The binder covers a mostly helical face of a response regulator aspartate phosphatase from Geomicrobium sp. JCM 19055, where methionines and other nonpolar side chains lie among polar and charged ones.

Target sequence: MVHIKTMTNLAHVCFKMNNNNEGVYYLEEAQTLACEHGLEEYIARCMVLRGLYTMDDLALVEMAIQHLETNNLNFEIKEICEHVSEHYQAKGDYKIAYEYLIKANQSETIERRKGVTIS

The binder is a nanobody that starts as: QVQLQESGGGLVQAGGSLRLSCAASAADFSRYDFGWYRQAPGKERAAAAAALGPTASLAADSVKGRFTISRDNAKNTVYLQMNSLKPEDTAVYYCAAYDTRTTDGRYWGQGTQVTVSS

A model of the two together, with the target as the first chain:
């Protein structure tokens, strides 16, 4: 709920500031709460942060995105893909960064098409 | 620190099932998340499934619906149930543990071979 969103955001900010000890603290707390309450969005968000900042493993990021797709959370996928792109851009991996910008745009397009209704 | 030892690999016919086990020696088993990775001949090691905390699990699309990761906190053991096996599942399977309180605490087992024949 509110605490999970706050802790997830704090973890992300801490990692971006290279404050890894605090980032890991907030991430562990957020993951614990997400798992306890079955919050599928936050389970996936925690796995993204782990894939980007603690494991450097795109396979974890991809599993998290697939989890969000299964739950029809396309706005969340857009946001996550933008963050993944920023992460790899900062590392100088512009091919991966570009691929995730394309994915973010595709997720946004899917949501806009779902919202089109003829009445 | 954690040490991991996989078991349960072997030769199985396509369509069959196997259950892999990963025994973990750790003072605080609940501190870790776990994953199963696999490395097929000529390929890079790739994640197949992950267990986050005591209850959450995710699987890669290539094995979704066929592989299930689980953990038994009382036995300090992680499992990978593999059903409907295909020849492309042939790989060395590795158990991994992730220390949830550090940024560089990933530990690997030695691997167990799974071979799926047609």
């Amino acid at each position: 709920m509110v605490h999970i969103k706050t802790m997830t955001n704090l973890a992300h900010v801490c990692f971006k500031m290279n404050n890894n000890n605090e980032g890991v603290y907030y991430l562990e707390e957020a993951q614990t709460l997400a798992c306890e309450h079955g919050l599928e969005e936050y389970i996936a968000r925690c796995m993204v942060l782990r894939g980007l900042y603690t494991m450097d493993d795109l396979a974890l990021v991809e599993m998290a995105i697939q989890h969000l797709e299964t739950n029809n959370l396309n706005f969340e996928i857009k946001e996550i893909c933008e963050h993944v792109s920023e992460h790899y851009q900062a590392k100088g991996d512009y091919k991966i960064a570009y691929e995730y910008l394309i994915k973010a745009n595709q997720s946004e397009t899917i949501e806009r098409r779902k919202g089109v209704t003829i009445s | 620190q954690v040490q991991l030892q996989e078991s349960g690999g072997g030769l199985v016919q396509a369509g069959g099932s196997l259950r892999l086990s990963c025994a973990a020696s750790a003072a605080d088993f609940s501190r870790y998340d776990f994953g199963w990775y696999r490395q097929a001949p000529g390929k890079e090691r790739a994640a197949a499934a992950a267990a986050l905390g005591p209850t959450a699990s995710l699987a890669a699309d290539s094995v979704k619906g066929r592989f299930t990761i689980s953990r038994d906190n009382a036995k300090n053991t992680v499992y990978l149930q593999m059903n409907s096996l295909k020849p492309e599942d042939t790989a060395v399977y590795y158990c991994a543990a992730y220390d949830t309180r550090t940024t560089d605490g990933r530990y690997w087992g030695q691997g167990t071979q799974v071979t799926v024949s047609s």

Residues are numbered sequentially along each chain, without an antibody numbering scheme, and every substitution is in the binder. All structures and outcomes here come from computational prediction of the interface, not from measurement.

## Trial 1: CDR1 aspartate

What does D33W do to the starting design?

It is predicted to weaken binding. The aspartate hydrogen-bonds to target Q31 and forms a salt bridge with target R50, whereas tryptophan only rests against them. Hydrogen bonds to target C35, Q66 and T70 also disappear, suggesting that the bulky ring shifts the binder. The start remains the running best.

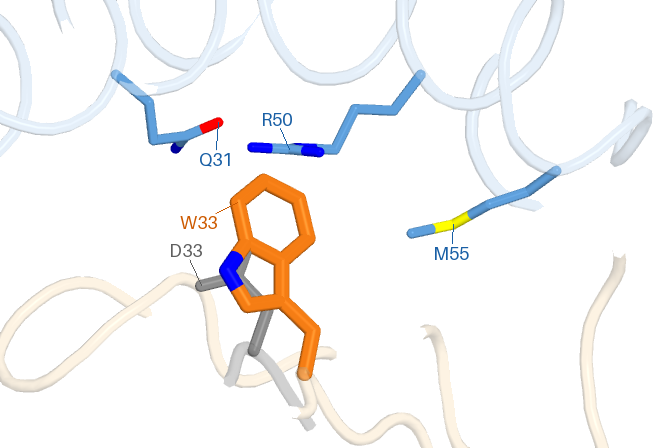
D33W is shown beside target Q31, R50 and M55, with the old side chain gray, the new one orange and target residues blue. Each close-up shows one of several predicted models, with close polar atoms joined by dashes; the text goes by what most predictions agree on, which may be fewer bonds.

## Trial 2: Two CDR3 positions

How does Y98F+T100L fare?

Predicted affinity rises, and the pair enters the running best. Phenylalanine keeps tyrosine's contact with target M55. Where threonine lay against target R50, leucine grazes target V24, E28, Q31 and R50, and binder L52 gains contact with target Q31. Added nonpolar surface may help, but neither substitution can be credited alone.

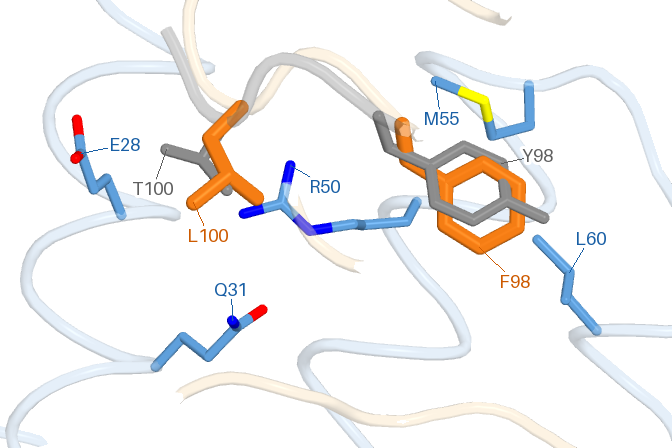
Y98F+T100L is shown with target E28, Q31, R50, M55 and L60.

## Trial 3: CDR2 serine

What follows from S57G?

The variant underperforms the running best in silico. Serine's faint contact with target H67 goes, as does the hydrogen bond from binder T55 to the target C35 backbone. Glycine may loosen the loop.

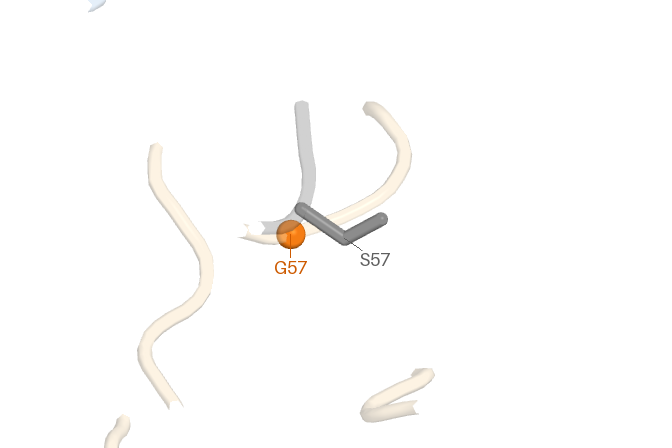
S57G is shown with no target residue near enough to draw.

## Trial 4: Ring and charge in CDR2

What is the effect of L52F+S57D?

Predicted binding is weaker. Phenylalanine retains leucine's contact with target M47 but not Q31, and aspartate finds no lasting partner. Binder T55 and A56 lose their holds on target C35 and I43, apparently outweighing a new backbone hydrogen bond from binder L100 to target R50.

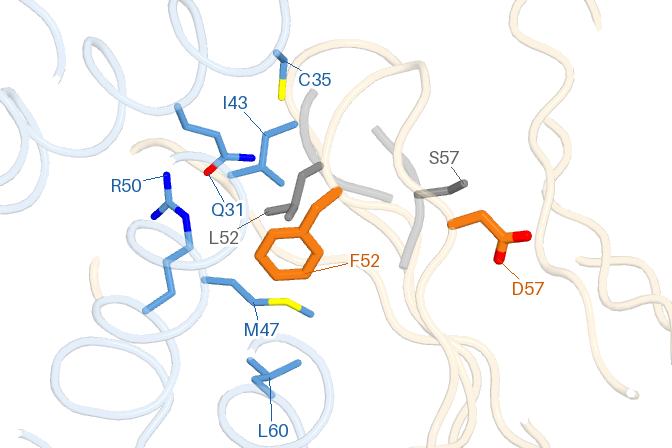
L52F+S57D appears with target Q31, C35, I43, M47, R50 and L60.

## Trial 5: Serine in CDR1

How does D33S compare with the running best?

Predicted affinity falls sharply, and the binder cannot be placed reliably. Serine is small where tryptophan is large, but both lack aspartate's charge, which points to the salt bridge with target R50.

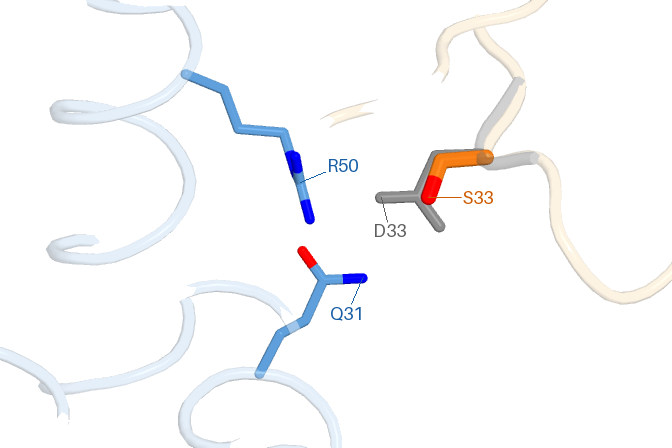
D33S is laid onto the earlier pose beside target Q31 and R50.

## Trial 6: An isomer in CDR3

Does L100I make a difference?

Predicted binding is about the same, so leucine stays. Isoleucine turns glancing contacts into closer packing against target E28 and R50, with no evident benefit. Either branching pattern seems to fit.

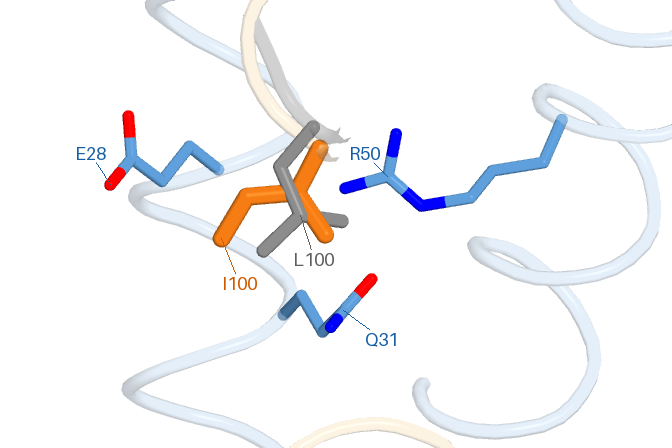
L100I is shown with target E28, Q31 and R50.

## Trial 7: Polarity along CDR3

What happens with L100N+R106L?

The pair is predicted to destabilize the complex greatly, leaving no dependable pose. Arginine lies against target M55, hydrogen-bonds to its backbone and pairs with target D57; leucine can make neither polar bond. Asparagine meanwhile makes position 100 polar, and either substitution could be responsible.

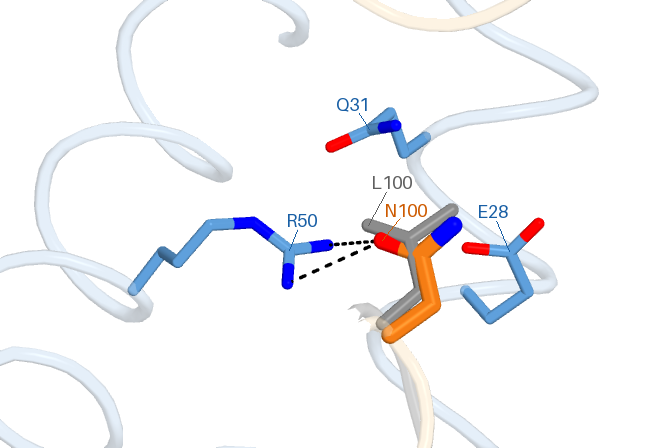
L100N is shown with target E28, Q31 and R50.

## Trial 8: CDR2 glycine

How does G53R affect the complex?

Predicted binding is much weaker. Glycine skims target Q31 and C35. Arginine presses against C35, but binder L52, T55 and A56 lose their respective interactions with target Q31, C35 and I43. There is probably too little room for a long side chain.

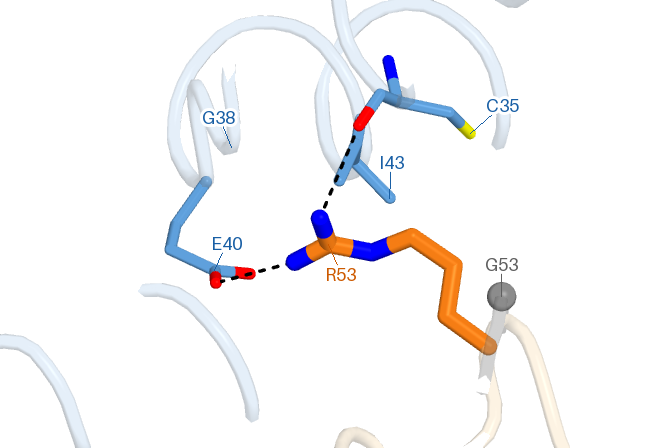
G53R appears with target C35, G38, E40 and I43, with the old binder laid onto the new pose.

## Trial 9: CDR3 arginine

What does R101K do?

Predicted affinity holds roughly steady, and arginine is retained. Lysine preserves the salt bridge to target E28 and also packs against it. Elsewhere, contacts shift, including loss of binder R106's hydrogen bond to target M55, with little net effect.

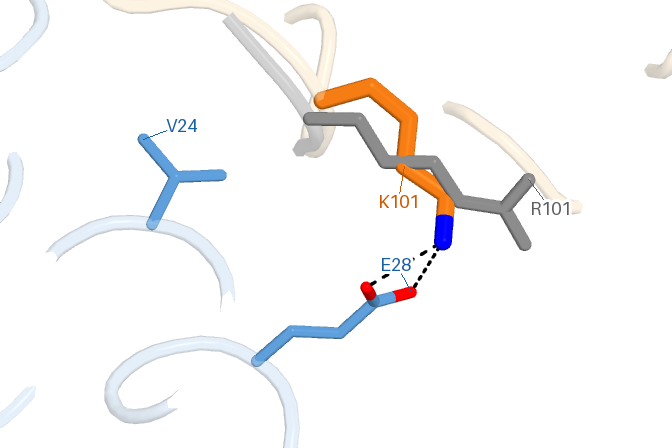
R101K is shown with target V24 and E28.

## Trial 10: Tyrosine in CDR3

What about R101Y at the same position?

It underperforms by a wide margin in silico, and the binder's placement becomes uncertain. Tyrosine cannot form the salt bridge to target E28. Since lysine is tolerated, positive charge is the likely requirement.

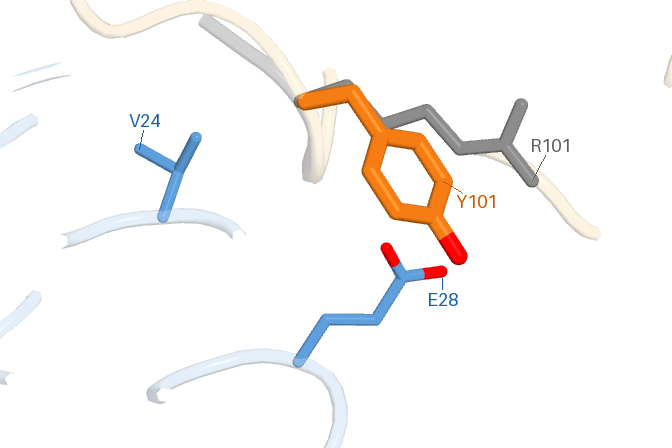
R101Y is laid onto the earlier pose near target V24 and E28.

## Trial 11: Adjacent tyrosines

How does R101Y+T102Y fare in CDR3?

Predicted affinity falls far below that of the running best, with no trustworthy pose. Binder T102 only brushes target V24 and T54, and a ring there does not offset R101Y. Its own effect remains unknown.

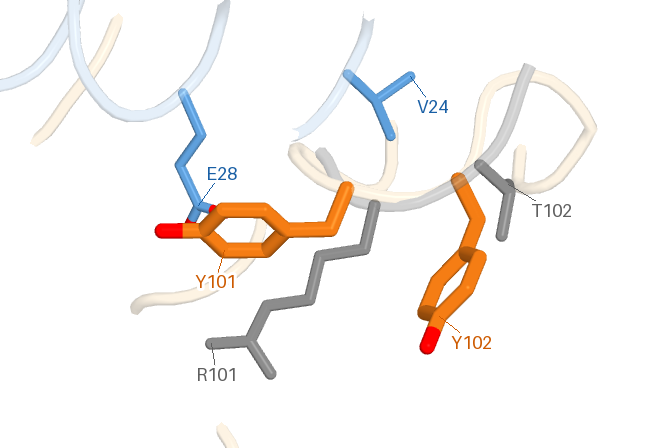
R101Y+T102Y is laid onto the earlier pose near target V24 and E28.

## Trial 12: CDR2 leucine

What comes of L52N?

It is predicted to weaken binding severely, and no clear arrangement emerges. Leucine nestles against target Q31 and M47. Asparagine is similar in size, but its amide is presumably a poor partner for the nonpolar methionine.

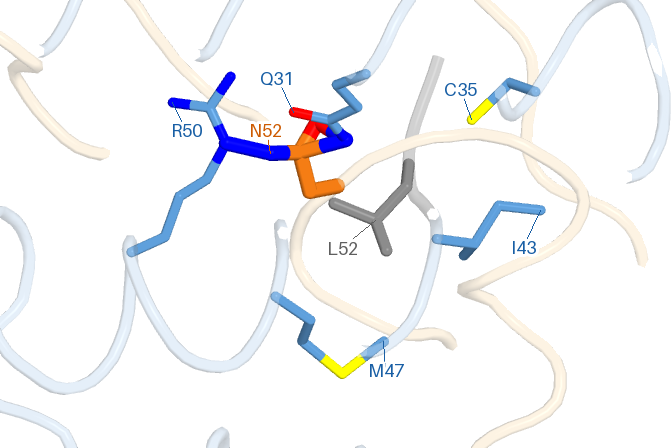
L52N appears among target Q31, C35, I43, M47 and R50.

## Trial 13: CDR2 neighbors

What does T55F+A56G change?

Predicted binding is far weaker, with the pose unresolved. Phenylalanine lacks a hydroxyl to hydrogen-bond with the target C35 backbone, and glycine removes the methyl that meets target I43. Their separate costs cannot be told apart.

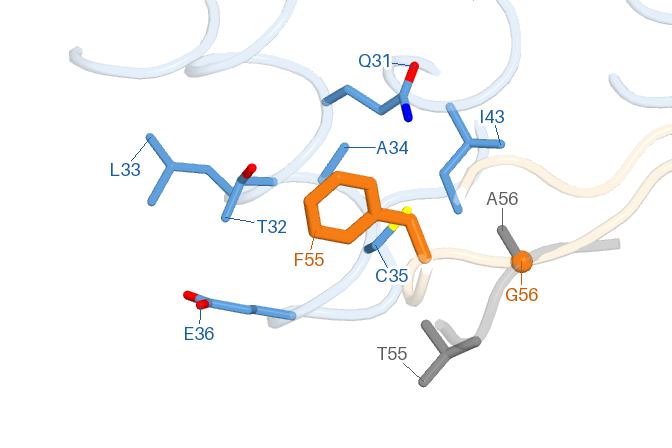
T55F+A56G is laid onto the earlier pose by target Q31, T32, L33, A34, C35, E36 and I43.

## Trial 14: CDR2 and CDR3

How does T55D+R101Y compare?

It is predicted to destabilize the complex substantially, and its contacts cannot be read with confidence. The original residues engage target C35 and E28. R101Y alone is already very costly, so little can be concluded about the aspartate.

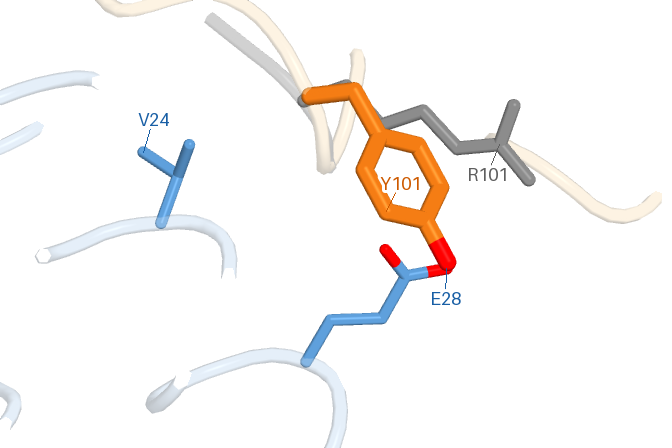
R101Y is overlaid on the earlier pose beside target V24 and E28.

## Trial 15: CDR3 phenylalanine

What is the result of F98L?

Predicted binding is essentially unchanged, and phenylalanine stays. Leucine also lies against target M55, while binder K64 gains contact with target Q66. A nonpolar side chain seems sufficient here, even without a ring.

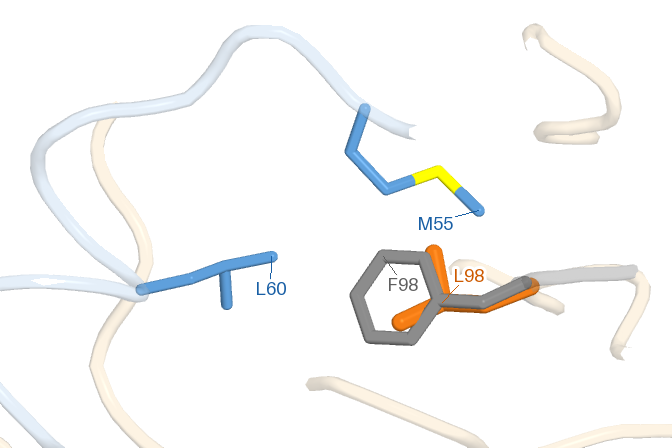
F98L is shown with target M55 and L60.

## Trial 16: CDR1 and CDR2

What follows from D33T+A59V?

Predicted affinity falls steeply, with no credible placement of the binder. Threonine removes the charge facing target R50, as serine and tryptophan do. Valine enlarges a residue lightly touching target M63 and Q66, and may share the blame.

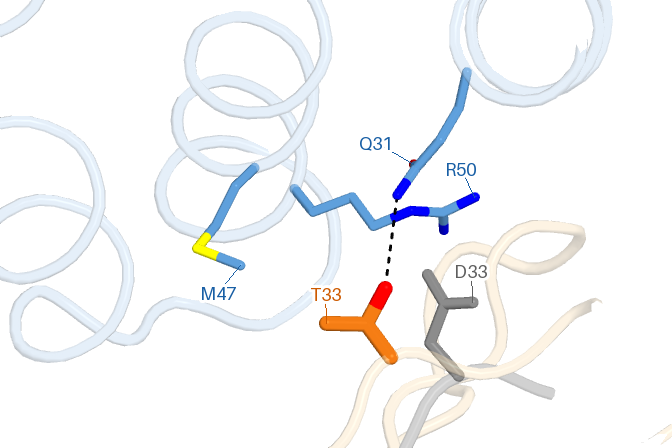
D33T is shown with target Q31, M47 and R50.

## Trial 17: CDR2 threonine

How does T55W perform?

It underperforms heavily in silico. Tryptophan trades the hydrogen bond to the target C35 backbone for packing against target C35 and E36. Binder D33 loses its salt bridge to target R50, and binder D61 nears the like-charged target E69, suggesting that the ring displaces the binder.

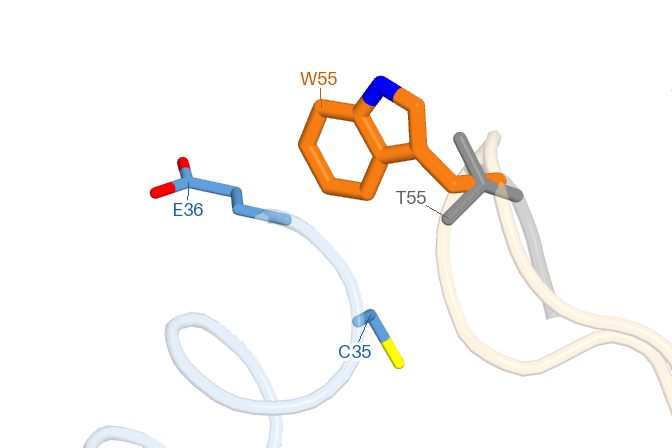
T55W is shown with target C35 and E36.

## Trial 18: CDR3 threonine

What does T103I do?

It is predicted to strengthen binding and joins the running best. Isoleucine keeps threonine's contacts with target N20 and T54 and adds target V24, a plausible nonpolar match. Binder D104 gains a backbone-to-backbone hydrogen bond with target T54, and binder K64 settles against target Q66.

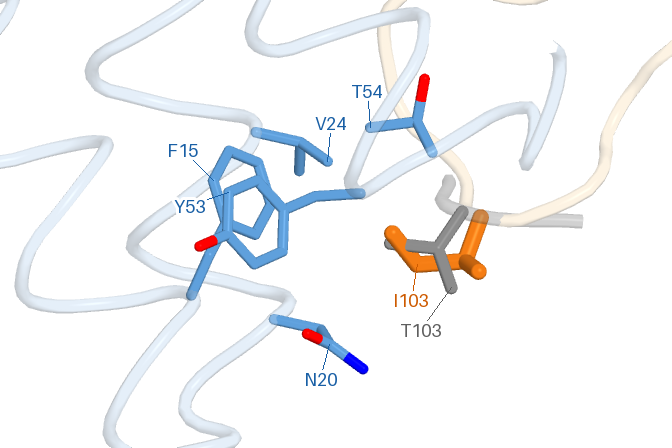
T103I appears with target F15, N20, V24, Y53 and T54.

## What the target wants

The best design overall carries Y98F+T100L+T103I. Its predicted binding is far stronger than the start's, and confidence in its modelled interface is moderate.

Final sequence: QVQLQESGGGLVQAGGSLRLSCAASAADFSRYDFGWYRQAPGKERAAAAAALGPTASLAADSVKGRFTISRDNAKNTVYLQMNSLKPEDTAVYYCAAFDLRTIDGRYWGQGTQVTVSS

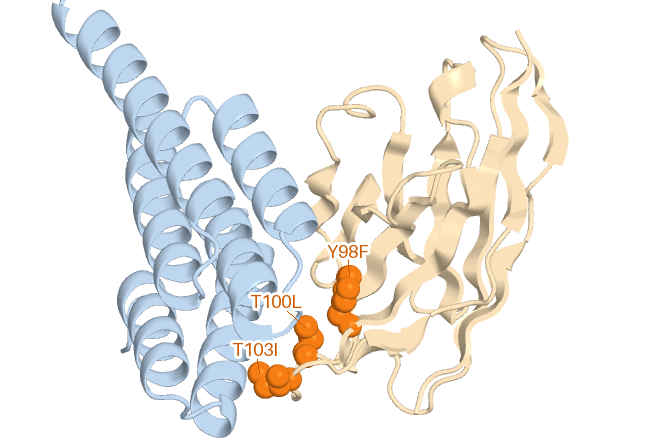
The final complex shows the target in pale blue and the binder in pale orange, with side chains that differ from the start as orange spheres.

The predictions favor matched charges: aspartate at binder position 33 for target R50 and Q31, and arginine or lysine at 101 for target E28. Binder R106 pairs with target D57, though no trial isolates its contribution.

They also favor nonpolar side chains in CDR3: phenylalanine or leucine at 98 against target M55, leucine or isoleucine at 100, and isoleucine at 103 against target V24. In CDR2 they prefer the original leucine at 52, against target M47, and the compact G53, T55, A56 and S57. Binder Y37, L58, D61 and K64 also contact the target but are untested.

The predictions argue against removing the paired charges, making binder position 52 polar, trimming 57 to glycine, or putting bulky side chains at 53 or 55 beside target C35.